# Side-chain edits in a nanobody designed against a thioredoxin domain-containing protein

The target is a thioredoxin domain-containing protein from Paenibacillaceae.

Target sequence: MPLKEITEQELLQSLDSNQERQAVLFFTPMCGTCQVGERMLEVVEATGRSVPLYKLNINYAPKLREQWRIESVPGVAVMQGGELLHKEYAMRSVDHLFEYLREDKLYPV

Starting nanobody, numbered sequentially: QVQLVESGGGLVQVGGSLRLSCVVSGSYSGYVLIGWYRQAPGKRREMVADISWSGSIYYAGSVKGRFTISRDNAKKTSYLQMNNVKPEDTGVYYCRLVVDAVYWGQGTQVTVSS

Predicted structure:
Amino acid sequence: MPLKEITEQELLQSLDSNQERQAVLFFTPMCGTCQVGERMLEVVEATGRSVPLYKLNINYAPKLREQWRIESVPGVAVMQGGELLHKEYAMRSVDHLFEYLREDKLYPV
Amino acid sequence: QVQLVESGGGLVQVGGSLRLSCVVSGSYSGYVLIGWYRQAPGKRREMVADISWSGSIYYAGSVKGRFTISRDNAKKTSYLQMNNVKPEDTGVYYCRLVVDAVYWGQGTQVTVSS
């Protein structure tokens, strides 16, 4: 199932109202490595055992780009209630990504 | 070239037991998840149980306490022990493997008779 694309405004509103852990792939449309990373994340999503996954075009995300210092695409950000928990730029493999994105992952507070 | 073959399906009486096996063939060095889904006639395919490479196990609430998933990674095999079966357990049982993609078997029929 394709990742749902969201806007920066939608994500910011979600972070204010939603205390559940979620993750976002930052991408640009003409980025081949982003397409490869997205395909891996589609497999992670298809497990049914991951946090909610979305994608966000970084060209339209100036606030979060600055706030979270998103310096490259593809980049996966894991967050909870507005707090950045993990940033991952290495799209190594599905199992590597699943380790950060599984719904039962414990992050230090 | 990963292929999954389920076996062990058949007719079982209400309250009875049945053991399903899934043998994985092909080359892979590890997996994210291996497990079992089922599909009753006219219903969507639903998760039954899975186990991660590291050994974490999850059961759907409808089968917890009655079904047991296990595996033998050396034999590339997963097992589903179905105990105290109910009519609601009737359906086609599919093995699922997640590696770099999601792989499915062709399914094995389980029919619970009253």

All structures and outcomes described here are model predictions that have not been checked by experiment.

1. The first round makes R96L in CDR3, and the variant is predicted to bind far more weakly than the starting design. The binder's Arg96 lies against the target's Thr47 and hydrogen-bonds to the backbone of Ala46 and Thr47, at the end of a helix. Leucine has no side-chain donor to replace these bonds, which may explain why no reliable binding pose emerges. The starting sequence remains the working design.

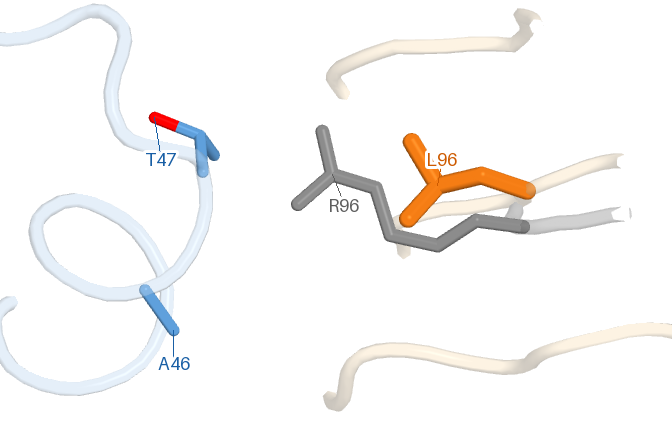
R96L beside target Ala46 and Thr47, with the old side chain in gray, the new one in orange and target residues in blue. Only one of the repeated predictions is pictured each time, with dashes for its possible hydrogen bonds; the text counts only contacts that most of the models share.

2. R96Q, at the same CDR3 position, also comes out far behind in the prediction and is dropped. Glutamine can donate hydrogen bonds, yet the nanobody cannot be placed with confidence. Polarity alone therefore seems insufficient: the backbone carbonyls of target Ala46 and Thr47 probably call for arginine's reach and positive charge.

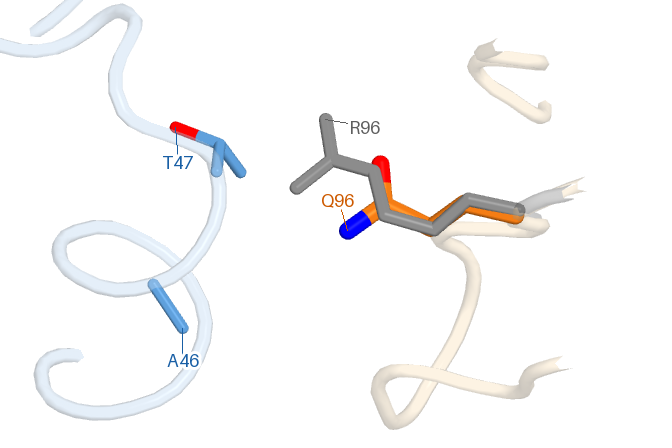
R96Q laid onto the earlier pose, with target Ala46 and Thr47.

3. With V32K and L33A together in CDR1, predicted affinity falls steeply. The binder's Val32 rests on target Val94, Asp95 and Phe98, and Leu33 on Thr47 and Arg49. The pair brings a charge to a largely hydrophobic patch and shortens its neighbour, leaving no dependable pose. Either edit could be responsible, and neither is kept.

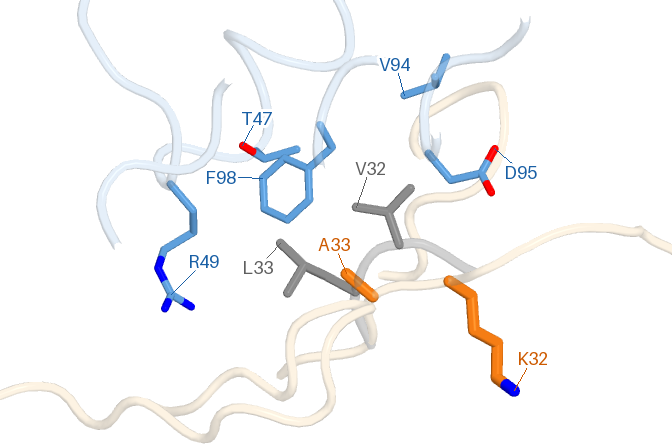
V32K and L33A laid onto the earlier pose, with target Thr47, Arg49, Val94, Asp95 and Phe98.

4. S56R in CDR2 is predicted to bind better and becomes the working design. Ser56 makes no persistent contact, whereas arginine reaches the target's Arg102 and packs against it despite their like charges. The binder's Tyr58 gains packing and a hydrogen bond with target Asp104, while its Asp50 loses a salt bridge to target Arg49. The added contact with the loop holding Arg102 and Asp104 plausibly outweighs these costs.

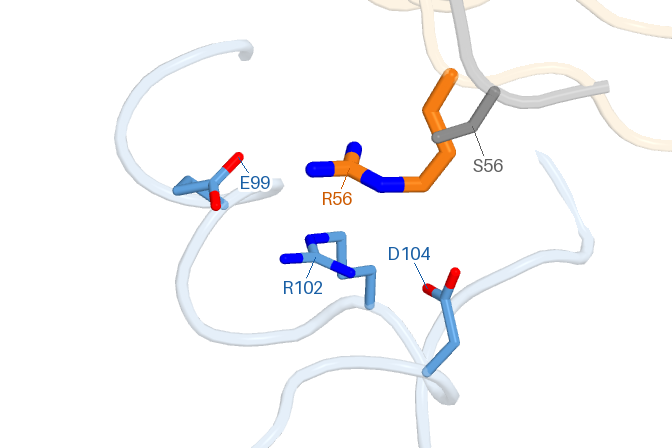
S56R with target Glu99, Arg102 and Asp104.

5. Predicted affinity rises with S54R, also in CDR2. Where serine has no lasting contact, Arg54 forms salt bridges with the target's Asp95 and Glu99 and lies along Glu99. These acids sit one turn apart on the same helix, an arrangement well suited to a long, positively charged side chain. The working design now carries S54R and S56R.

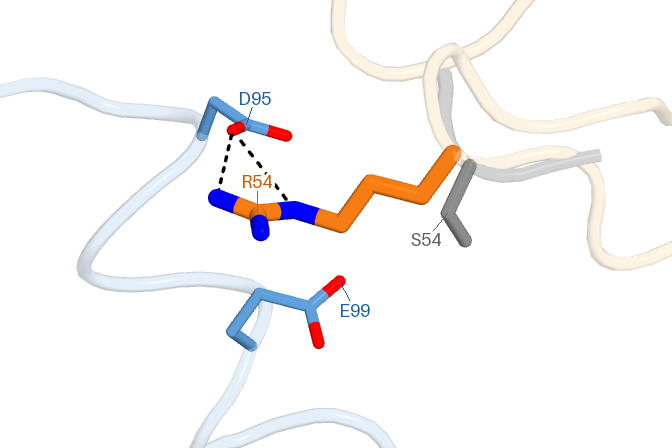
S54R with target Asp95 and Glu99.

6. L33M in CDR1, combined with R96K in CDR3, is predicted to be strongly deleterious, and both are discarded. No credible pose remains to preserve Leu33's packing on target Thr47 and Arg49, or Arg96's bonds to the target backbone. Lysine keeps the charge but lacks arginine's broad, multi-donor head. That would fit rounds 1 and 2, although the more flexible methionine may also contribute.

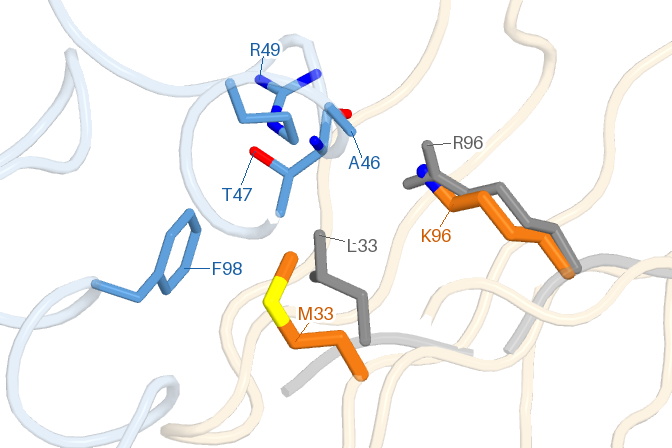
L33M and R96K laid onto the earlier pose, with target Ala46, Thr47, Arg49 and Phe98.

7. The CDR3 edit V99W comes out far behind the working design in the prediction and is not retained. The binder's Val99 only grazes target Val43 and Val94, yet with tryptophan the complex has no well-defined pose. The loss of such light contacts hardly explains this; the bulky ring may instead disturb the loop that presents Arg96.

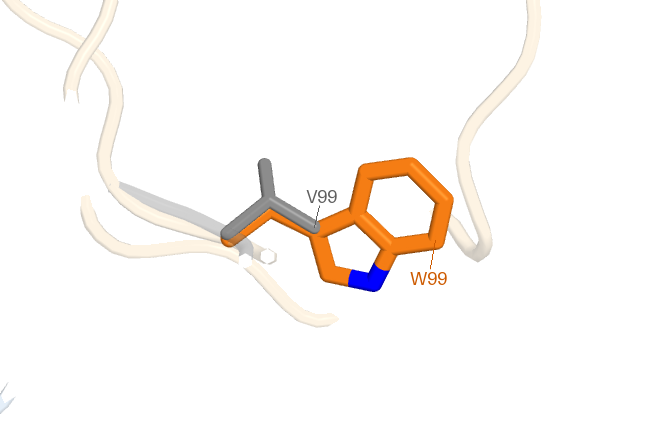
V99W laid onto the earlier pose, with no target residue near enough to be drawn.

8. With R54Y in CDR2, the nanobody is predicted to bind worse, so Arg54 stays. Tyrosine gives up the salt bridges to target Asp95 and Glu99, instead lying against Arg102 and Asp104 and hydrogen-bonding to the latter. The binder's Arg56 trades a salt bridge it has been making with Glu99 for one with Asp104, and Leu33 loses contact with target Arg49. The new loop contacts apparently do not make up for leaving the acidic helix.

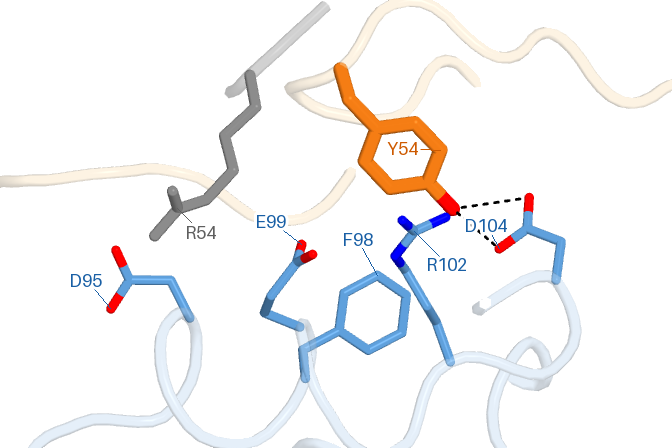
R54Y with target Asp95, Phe98, Glu99, Arg102 and Asp104.

9. A101I in CDR3 lowers predicted affinity and is set aside. Alanine and isoleucine alike merely brush the target's Val43, so the larger side chain brings no real packing. The contacts do not show why it does worse.

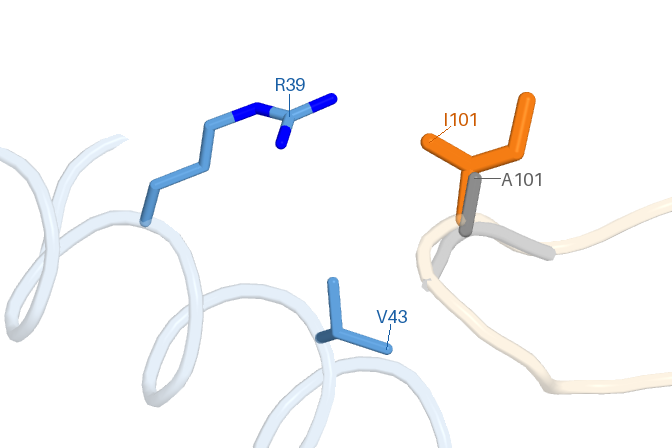
A101I with target Arg39 and Val43.

10. V98T, also in CDR3, is predicted to bind much more weakly and is rejected. The binder's Val98 is in light contact with target Val43 and Thr47, and the threonine variant has no trustworthy pose. Since the two side chains are nearly the same shape, the likely cause is a hydroxyl in a place that favors a methyl group.

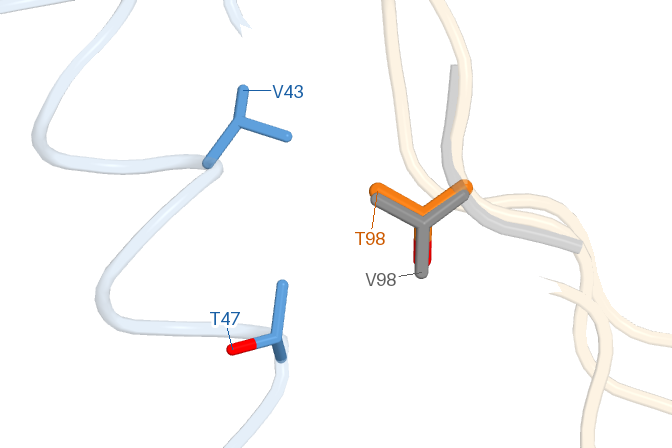
V98T laid onto the earlier pose, with target Val43 and Thr47.

11. This round pairs R54Y with Y58M in CDR2, and predicted affinity falls, leaving the working design unchanged. Tyr54 again exchanges the target's Asp95 and Glu99 for Arg102 and Asp104. Met58 keeps tyrosine's packing on target Arg49 but loses its contacts with Asp104. The binder's Asp50 regains its salt bridge to Arg49 and Arg56 pairs with Asp104, while Val32 and Leu33 lose some packing. Because R54Y is unfavorable alone, the effect of Y58M remains unclear.

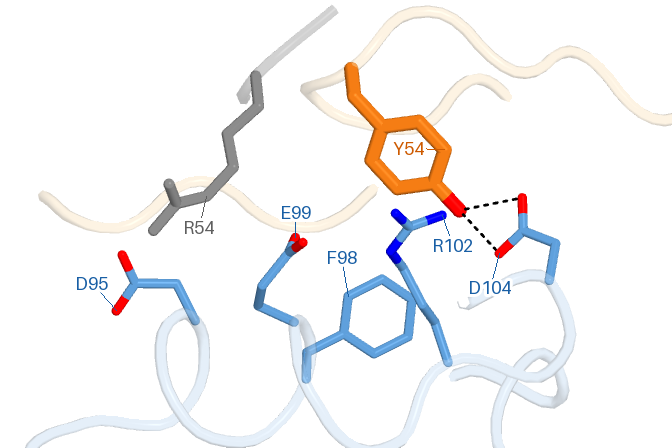
R54Y with target Asp95, Phe98, Glu99, Arg102 and Asp104.

12. R56S in CDR2, together with V99I in CDR3, is predicted to bind far more tightly. The restored Ser56 gives up arginine's salt bridge to target Glu99, but hydrogen-bonds to Glu99 and Arg102 and packs on Arg102 without charge repulsion. Ile99 makes only glancing contact with target Val43. Elsewhere, the binder's Leu33 gains packing on Phe98, and Asp50 and the framework residue Met47 on Arg49. Val32 loses contact with Asp95, Arg54 its salt bridge to Glu99, and Tyr58 its hydrogen bond to Asp104. Arg56 may have become dispensable once Arg54 was present, but the gain cannot be assigned to either edit alone. Both are adopted, so the working design carries S54R and V99I.

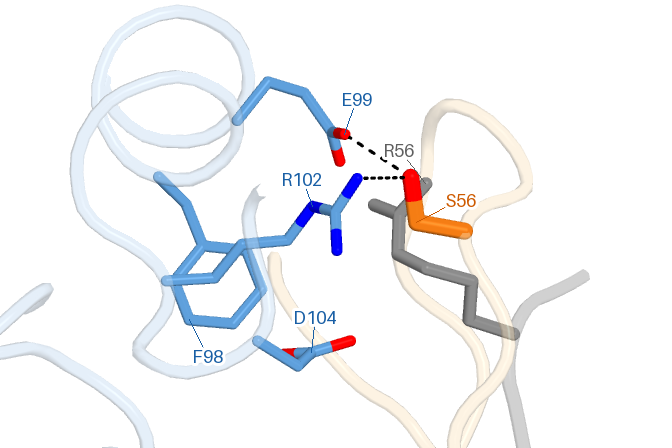
R56S with target Phe98, Glu99, Arg102 and Asp104.

13. The CDR2 pair R54S and Y58G comes out behind in the prediction and is not kept. Arg54 lies along target Asp95, His96 and Glu99, with a salt bridge to Asp95; serine reaches only Glu99, to which it hydrogen-bonds. Glycine removes the ring that rests on target Arg49 and Asp104. The binder's Arg96 gains packing on Thr47, which seemingly cannot offset the two truncations, whose separate costs are unknown.

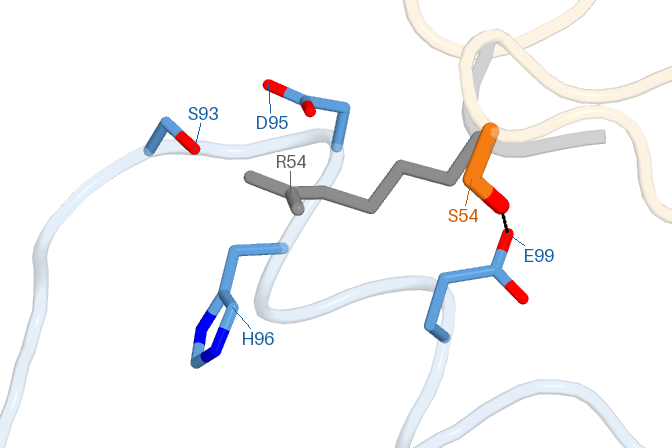
R54S with target Ser93, Asp95, His96 and Glu99.

14. Predicted affinity drops sharply with I99P in CDR3, and Ile99 is retained. Isoleucine scarcely meets the target's Val43, yet the proline variant cannot be positioned reliably. Proline restricts the backbone and removes an amide hydrogen. Taken with round 7, this suggests that position 99 matters mainly for the shape of CDR3.

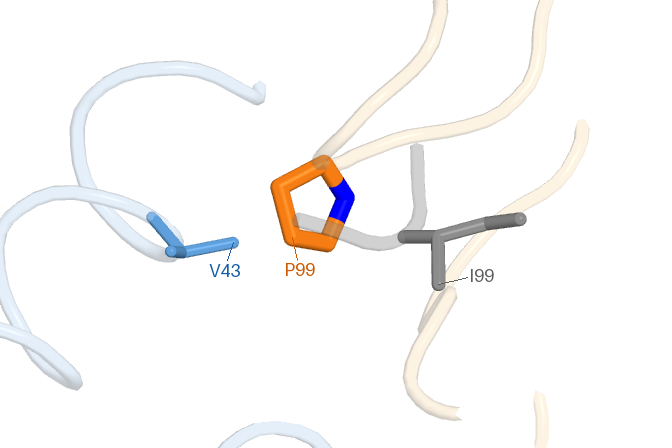
I99P laid onto the earlier pose, with target Val43.

15. S52T in CDR2 is predicted to bind worse and is passed over. Ser52 sits against target Phe98 and hydrogen-bonds to Glu99, whereas threonine holds no stable contact and the pose shifts. The binder's Arg54 recovers its salt bridge to Glu99 but approaches the like-charged Arg102, and Val32 regains Asp95. Leu33 loses its packing on Arg49 and Phe98, and Met47 its packing on Arg49. The site seems too tight for an extra methyl group.

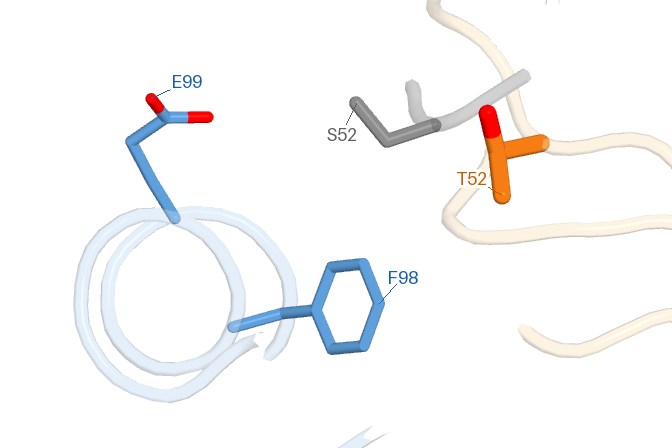
S52T with target Phe98 and Glu99.

16. S52D, at the same position, is predicted to be strongly deleterious and is dropped. Aspartate loses serine's contacts with target Phe98 and Glu99 and ends up near the like-charged Asp104. The pose again shifts: the binder's Leu33 leaves Phe98, and Met47 and Asp50 no longer pack on Arg49. Repulsion from the target's acids, added to the extra bulk, would explain a heavier penalty than that of threonine.

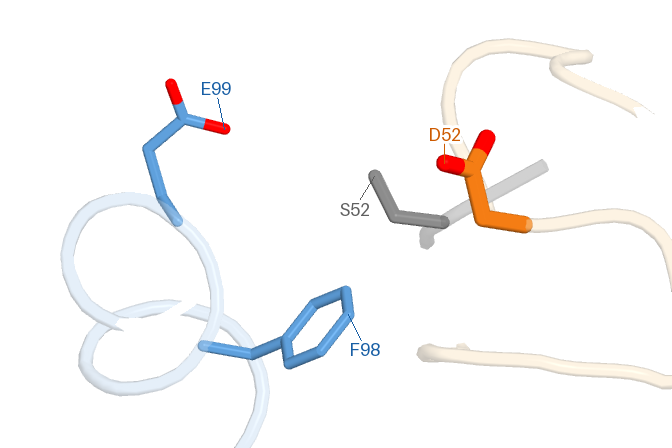
S52D with target Phe98 and Glu99.

The best design overall is that of round 12, which differs from the start by S54R and V99I. It is predicted to bind far better than the starting nanobody, and its interface is modelled with confidence.

Final sequence: QVQLVESGGGLVQVGGSLRLSCVVSGSYSGYVLIGWYRQAPGKRREMVADISWRGSIYYAGSVKGRFTISRDNAKKTSYLQMNNVKPEDTGVYYCRLVIDAVYWGQGTQVTVSS

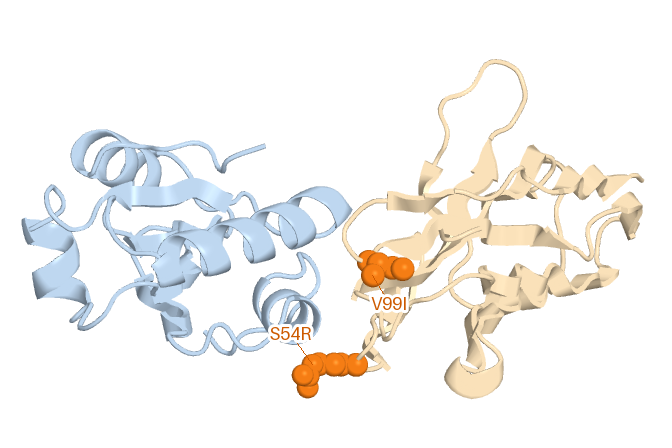
The final complex, with the target in pale blue, the binder in pale orange and the side chains that differ from the start as orange spheres.

Against this target, the predictions favor arginine at binder position 96, bonding to the backbone of Ala46 and Thr47, and arginine at 54, facing the acidic Asp95 and Glu99. They favor a small, neutral serine at 52, against Phe98 and Glu99. Serine also serves at 56, between Glu99 and Arg102, in the presence of Arg54 and Ile99.

The modelled packing comes largely from the binder's Val32 and Leu33 around target Val94, Phe98 and Thr47, and from its Val98 on Thr47. Target Arg49 is enclosed by Leu33, Met47, Tyr58 and a salt-bridging Asp50. Of these binder positions, only 98 is edited in isolation, and it appears to need a nonpolar side chain. Position 99 suits a branched aliphatic residue, and 101 does better with alanine than isoleucine.

The predictions argue against replacing Arg96, placing tyrosine at 54, adding bulk or negative charge at 52, introducing a hydroxyl at 98, or putting tryptophan or proline at 99.